A nanobody against a four-helix bundle protein from Bdellovibrionales

The target is a four-helix bundle protein from Bdellovibrionales, or possibly one domain of a larger protein, and the binder is a 123-residue nanobody. Every statement about binding here is drawn from computed structures, and neither the structures nor the outcomes come from measurement.

Target sequence: MARSKHLKIYQDAYHFTRELYRIKLKLPKALKYDLGEQISSSALRMLKGVVVANGSKNKNSSLQVVTLEIEVIWVFLRMLLDLQGISKGEFNLLSERLVEISKQNNNWRSWAKKVDTAVEIV

Starting nanobody sequence: QVQLQESGGGLVQAGGSLRLSCAASERVLQYMVVGWFRQAPGREREFLAQIDSFDGKTYYAESVKDRTTISRDNAKNTVYLEMNNLNADDTGIYFCAAQLVPRGYRASDYDYWGQGTQVTVSS

Predicted starting complex, target first:
Amino acid sequence: MARSKHLKIYQDAYHFTRELYRIKLKLPKALKYDLGEQISSSALRMLKGVVVANGSKNKNSSLQVVTLEIEVIWVFLRMLLDLQGISKGEFNLLSERLVEISKQNNNWRSWAKKVDTAVEIV
Amino acid sequence: QVQLQESGGGLVQAGGSLRLSCAASERVLQYMVVGWFRQAPGREREFLAQIDSFDGKTYYAESVKDRTTISRDNAKNTVYLEMNNLNADDTGIYFCAAQLVPRGYRASDYDYWGQGTQVTVSS
């Protein structure tokens, strides 16, 4: 099995998570310990989902976790923007990376479903 | 990169209605501000309407607001434009566009563009 750090989706998710933590450290207290904790927890679960998927034969459940965490991250990221906890520049940086992670996750899920269907017939 | 595709264009009789659809290559429209523009021959692109897919908030150009509706179906990853009481001045190429960061209503505020769909209004 390939090591996770060689995958583009892993690199993108890792960089996303690191930038998010950097921003979390600067959040106002009112946002840091609620929204900040929630979005950072979701980012870690997304990253874990990528690592688990890479090391697993059955990738569907871990990639589904990645999908669900991406959806949650979108909501909290926009809420941070609307509450002025992050700038439009910060939102743009994070959201562009999140689009690329989502695209790669969807491609990986499609591939994994094809492989699972072929194996199940045997 | 998000790719947008319009559908629903074609020939329409004056006084009739159109319903255009905008779909994306990725399921990301629900996180974007999506707008519709049109371009008549020799004219600049004209803003018609936009919807913020997060909260459903809409904004319409004054010239068309009384006969135009923009709506979303996030489950289908699709945004719609409906326009009634069409006339010859409505003839043109209709474009779907999207902005990831909410900025404004000008064409320059939009990051992603569809290829456009021709709407022709006959009398």

Residues are numbered sequentially along each chain, without an antibody numbering scheme. The starting design sits against a helical surface of the target and touches it with all three complementarity-determining loops (CDRs). In CDR1, E26 lies against target K103 and Y31 against target W74. CDR2 engages target R78, with D52 forming a salt bridge and F54 resting on the same residue. In CDR3, L100 contacts target W74, S95 and E96, while V101 meets target K88 and N92. The framework residue Q1 adds a backbone hydrogen bond to target E100.

Each variant is made from, and compared with, the best design up to that point, called the parent sequence.

1. The change E26L, in CDR1, greatly reduces predicted binding. In the parent sequence the glutamate lies against target K103, and leucine puts a hydrocarbon side chain in place of an acidic one beside that lysine. The variant cannot be placed on the target with confidence, so there are no new contacts to compare with the old. The cause remains open, and the starting design stays as the parent sequence.

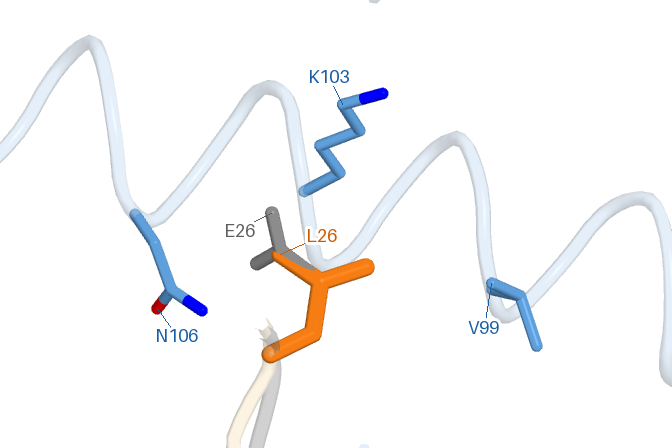
E26L laid onto the parent pose near target V99, K103 and N106, with the old side chain in gray, the new one in orange and target residues in blue. The close-ups each come from a single predicted structure, whose polar contacts are dashed; the discussion ignores those that don't recur across predictions.

2. With P102N, in CDR3, predicted binding is improved. The proline only grazes target R78, L81 and K88, whereas the asparagine makes a backbone hydrogen bond to K88. Contacts shift elsewhere too: binder D55 gains a salt bridge with target R78, L100 trades target W74 for N92, and V101 loses its contact with N92. Proline restricts the backbone and has no amide hydrogen to donate, so removing it plausibly lets the loop settle into a more favorable arrangement. P102N is carried forward into the parent sequence.

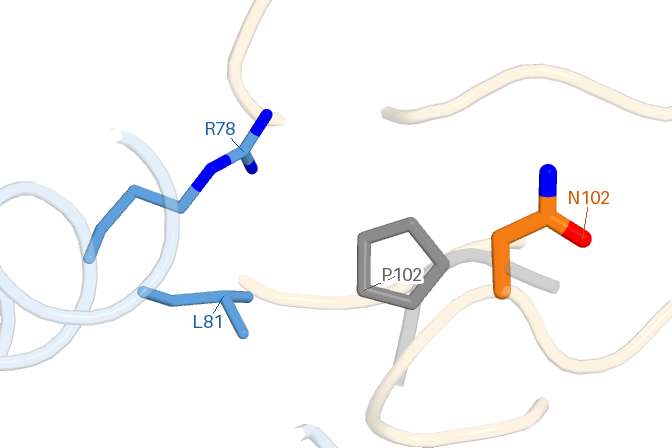
P102N, shown with target R78 and L81.

3. Predicted binding is sharply reduced by V101F. In the parent sequence this CDR3 valine fits against target K88 and F91. An aromatic ring might seem a natural partner for F91, but the variant yields no reliable model of the complex. A likely reading is that the space suits a compact, branched side chain, and that phenylalanine cannot enter without displacing the loop. Valine is retained.

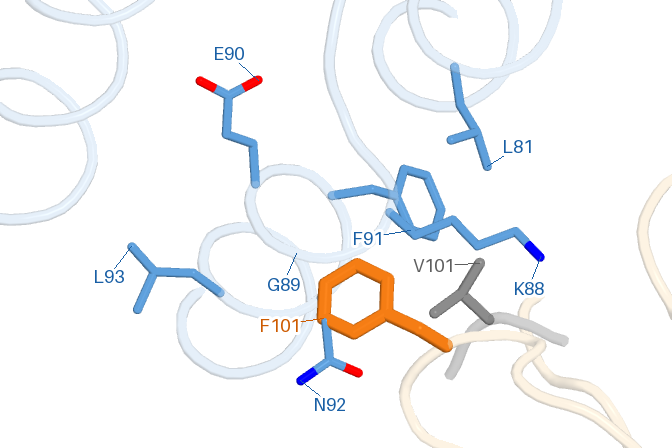
V101F superimposed on the parent pose, among target residues that include L81, K88, F91 and N92.

4. The neighboring CDR3 change L100M leaves predicted binding greatly reduced. Leucine lies against target N92, S95 and E96, and methionine touches the very same residues, so the contacts do not explain the loss. Methionine is similar in size and also hydrophobic, but it is unbranched and more flexible, and it may fill the site less snugly. The parent sequence keeps its leucine.

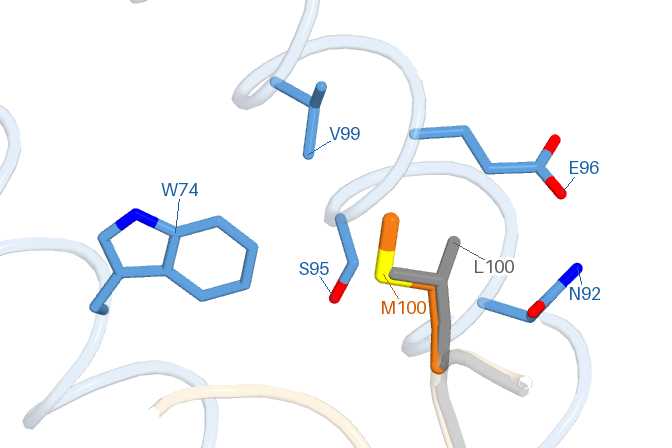
L100M, with target W74, N92, S95, E96 and V99.

5. In CDR2, F54D brings a large reduction in predicted binding. The phenylalanine rests on target R78, whose long side chain and flat guanidinium group make a good partner for an aromatic ring. Aspartate could in principle pair with the arginine, yet no dependable binding geometry emerges. Binder D52 and D55 already form salt bridges with R78, so another acid probably offers little to make up for the lost ring. The change is discarded.

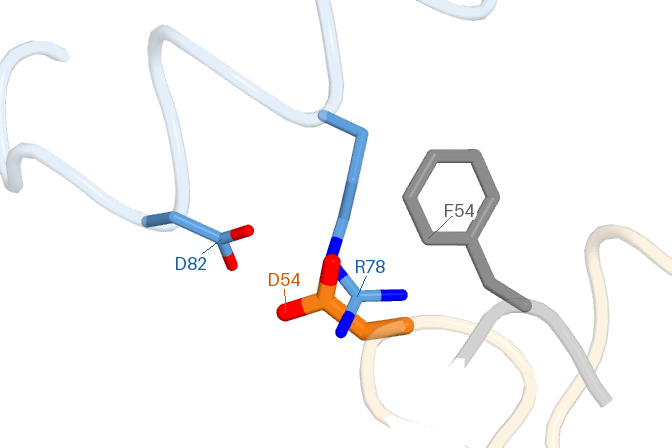
F54D placed on the parent pose, beside target R78 and D82.

6. When CDR3 carries L100E, predicted binding is heavily reduced. The leucine's contacts with target N92, S95 and E96 give way to a complex too uncertain to describe. Glutamate would bring a negative charge close to that of E96, and its carboxylate is costly to remove from water. Either effect could add to the loss of the leucine's fit. The parent sequence stands.

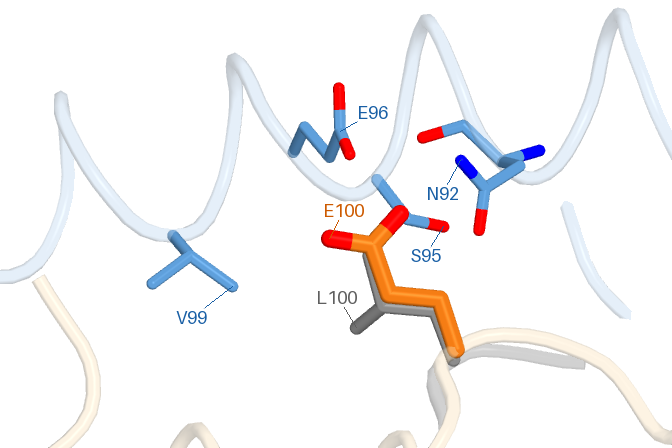
L100E overlaid on the parent pose, with target N92, S95, E96 and V99.

7. L100P, at the same position, reduces predicted binding by a wide margin. The model no longer settles on a trustworthy placement of the nanobody. Proline is nonpolar, but its ring folds back onto the backbone and probably cannot cover target N92, S95 and E96 as leucine does. It may also distort the stretch of CDR3 that presents V101 and N102. Leucine again stays.

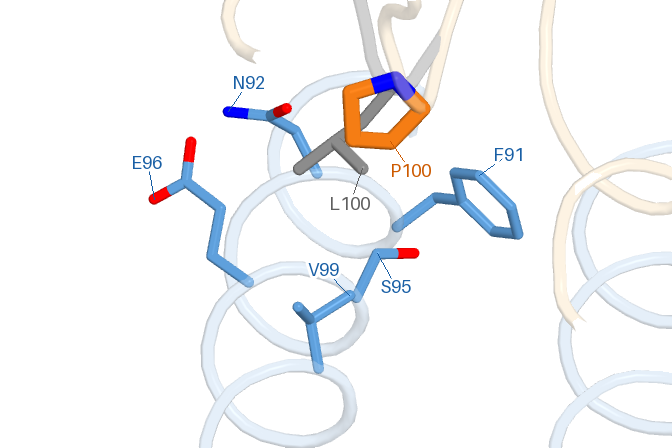
L100P, shown with target F91, N92, S95, E96 and V99.

8. E26L is now made in the parent sequence that carries P102N, and predicted binding is greatly improved. The glutamate touches target K103, while the leucine lies against both K103 and N106. Binder Y31 gains a contact with target E71 and V101 regains N92, although Q1 gives up its backbone hydrogen bond to target E100. Lysine has a long hydrocarbon stem beneath its charged tip, which can offer leucine a suitable surface.

This is the change that fares so poorly in variant 1, and the two backgrounds differ only at position 102. One interpretation is that the rearranged CDR3 seats the nanobody in a way that lets CDR1 make use of the leucine. The predicted value of a change can therefore depend on another loop. The parent sequence now carries both E26L and P102N.

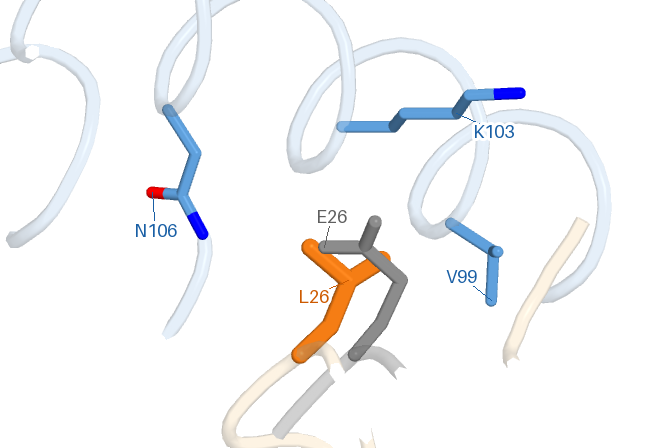
E26L in the design carrying P102N, with target V99, K103 and N106.

9. Predicted binding is essentially unchanged by N102E, in CDR3. The glutamate keeps the asparagine's backbone hydrogen bond to target K88 and adds a salt bridge with the same lysine. Ion pairs at a protein surface often yield little, because both charges are already well solvated when apart. The result suggests that the backbone interaction, common to both residues, matters more here than the side chain. Asparagine remains in the parent sequence.

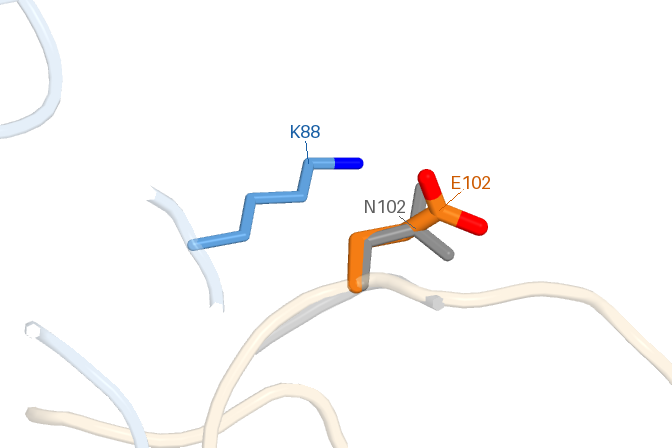
N102E, shown with target K88.

10. The CDR1 change V28Q reduces predicted binding. In the parent sequence the valine sits against target W74. Glutamine keeps that contact, reaches target I70 and forms a hydrogen bond to target S102. Around it, binder R27 gains a salt bridge with target E71, Y31 picks up target V75, and L26 picks up S102. In exchange, L26 loses target N106 and V101 loses target N92.

The new contacts thus come with a less favorable prediction. Both of the lost ones first appear or return in variant 8, so the longer, polar side chain may be pushing the nanobody away from that arrangement. A small hydrophobic residue may also simply suit the tryptophan better. Valine is kept.

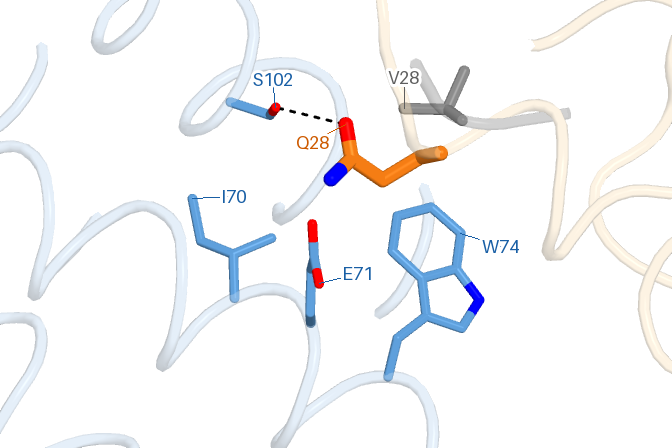
V28Q, with target I70, E71, W74 and S102.

11. Y31F, also in CDR1, leaves predicted binding about the same. Phenylalanine lies against target E71 and W74 just as tyrosine does. The two residues differ only by a hydroxyl group, so the ring appears to supply the useful contact and the hydroxyl seems dispensable. With nothing gained, the parent sequence keeps tyrosine.

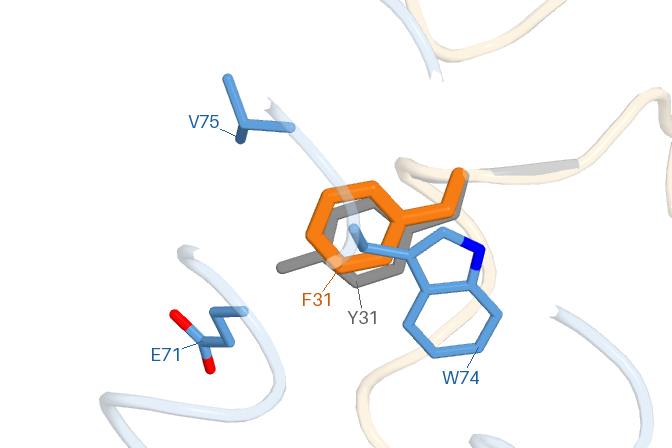
Y31F, with target E71, W74 and V75.

12. Back in CDR3, L100I causes a steep reduction in predicted binding. Leucine's contacts with target N92, S95 and E96 have no counterpart to examine, because the variant's position on the target is uncertain. Isoleucine has the same atoms as leucine but branches one carbon closer to the backbone. Taken with the methionine, glutamate and proline variants, this points to a site that selects for shape, where hydrophobicity alone is insufficient. The change is not adopted.

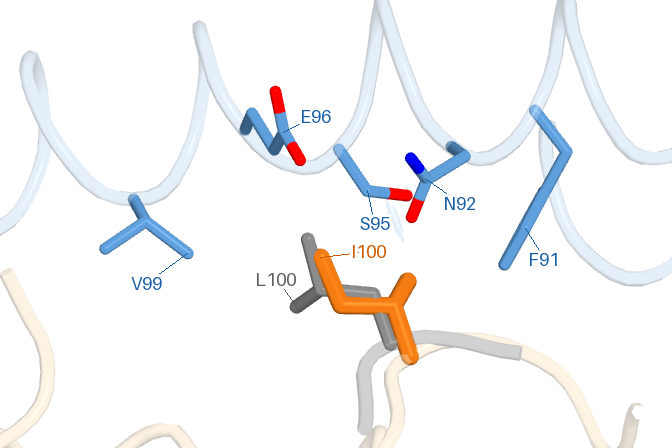
L100I, shown with target F91, N92, S95, E96 and V99.

13. With Y112F, at the end of CDR3, predicted binding is greatly reduced. The tyrosine only brushes target V99, and the phenylalanine variant gives no credible complex. So light a contact does not account for the loss. The hydroxyl may help hold the nanobody's own loop in shape, though this is conjecture. The same substitution that is neutral at position 31 is costly here, and tyrosine is retained.

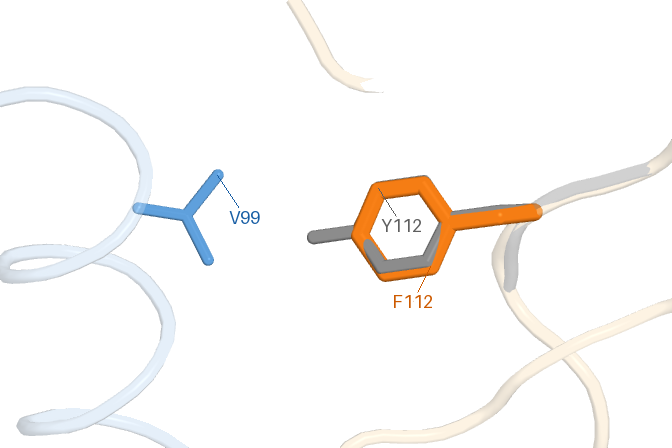
Y112F laid onto the parent pose, near target V99.

14. The adjacent CDR3 change D111Q strongly reduces predicted binding. The aspartate makes only marginal contact with target N92, and with glutamine the model finds no convincing way to dock the nanobody. Again the interface offers little explanation. Glutamine is longer and uncharged, and aspartates near the base of CDR3 often help organize the loop, so an indirect effect is possible. The parent sequence is kept.

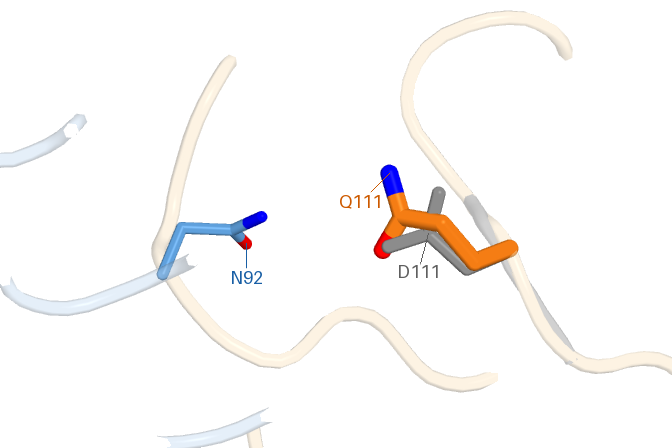
D111Q superimposed on the parent pose, near target N92.

15. Predicted binding is much reduced by F54K, in CDR2. In the current parent sequence the phenylalanine lies against both target V75 and R78, while the lysine variant has no well-defined binding mode. Lysine would place a positive charge beside the arginine. Since aspartate is also poorly tolerated at this position, however, loss of the ring is a more economical explanation than the sign of the charge. Phenylalanine stays.

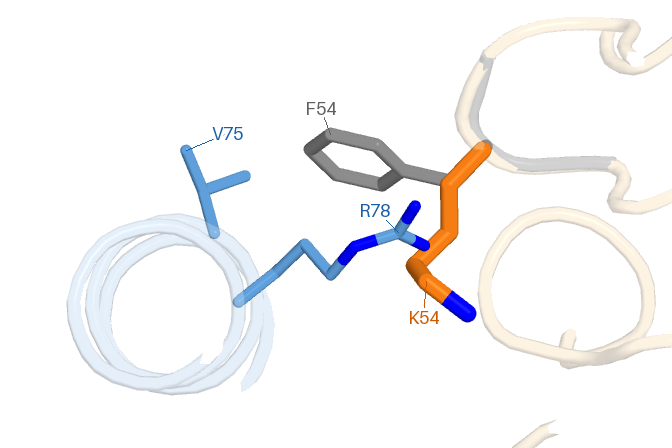
F54K placed on the parent pose, with target V75 and R78.

16. F54G likewise leads to a large reduction in predicted binding. Glycine removes the side chain that covers target V75 and R78, and the predicted complex becomes unreliable. No charge is introduced this time, which supports the view that the ring itself contributes, although the added backbone flexibility may also hurt. The variant is set aside.

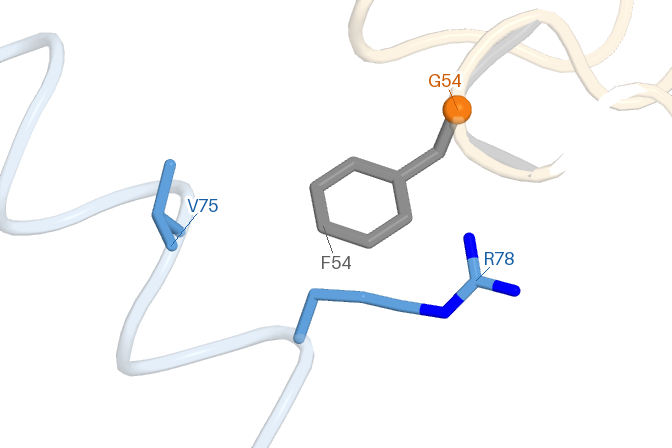
F54G overlaid on the parent pose, with target V75 and R78.

17. For D111L, in CDR3, predicted binding is markedly reduced. The aspartate's faint contact with target N92 is replaced by nothing that can be modelled with confidence. Neither polar glutamine nor nonpolar leucine stands in for this residue. Its charge or its short, hydrogen-bonding side chain may be needed, perhaps within the nanobody itself, but the contacts cannot settle the matter. Aspartate is retained.

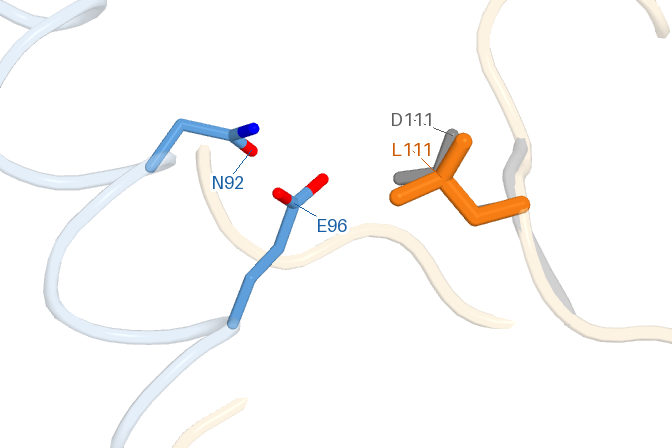
D111L laid onto the parent pose, near target N92 and E96.

18. The CDR3 change R103V reduces predicted binding severely. The arginine just skims target N92, and the valine variant cannot be reliably positioned on the target. The slight contact leaves the size of the effect unexplained. A short, branched, uncharged residue may alter the loop directly after L100, V101 and N102, all of which touch the target. The parent sequence is left as it is.

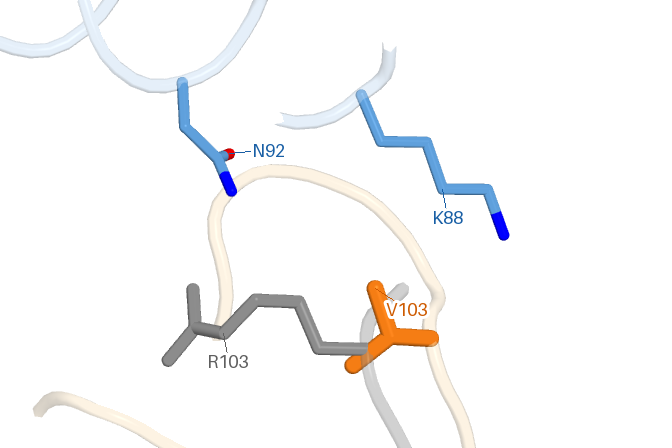
R103V, shown with target K88 and N92.

The best design overall is variant 8, which differs from the start by E26L and P102N. Its predicted binding is greatly improved over that of the starting design, and its interface is modelled with confidence.

Final nanobody sequence: QVQLQESGGGLVQAGGSLRLSCAASLRVLQYMVVGWFRQAPGREREFLAQIDSFDGKTYYAESVKDRTTISRDNAKNTVYLEMNNLNADDTGIYFCAAQLVNRGYRASDYDYWGQGTQVTVSS

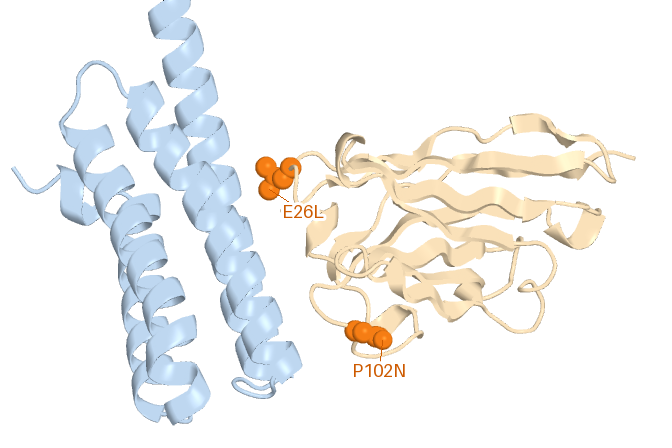
The whole final complex, with the target in pale blue, the nanobody in pale orange and the side chains changed from the start, L26 and N102, as orange spheres.

On this target the predictions favor closely fitting nonpolar side chains laid against a largely polar helical surface. In CDR3, they favor leucine at binder position 100, against target N92, S95 and E96, and a compact valine at 101, against target K88, F91 and N92. Position 102 does better with asparagine than with proline, and glutamate serves about equally, since both keep the backbone hydrogen bond to target K88. In CDR2, the favored arrangement is phenylalanine at 54 over target V75 and R78, with D52 and D55 pairing with that arginine, although those two acids are not tested by substitution. In CDR1, the predictions favor valine at 28 and either tyrosine or phenylalanine at 31, both positions lying against target W74. Leucine at 26, against target K103 and N106, is favored once P102N is in place, but not in the starting design.

The predictions argue against enlarging position 101 to an aromatic ring, replacing the ring at 54 with a charge or with glycine, and exchanging L100 even for a close relative. They also favor leaving binder R103, D111 and Y112 alone, despite how lightly these touch the target. An added salt bridge or hydrogen bond does not by itself improve predicted binding here, and is best judged by what happens to the fit around it.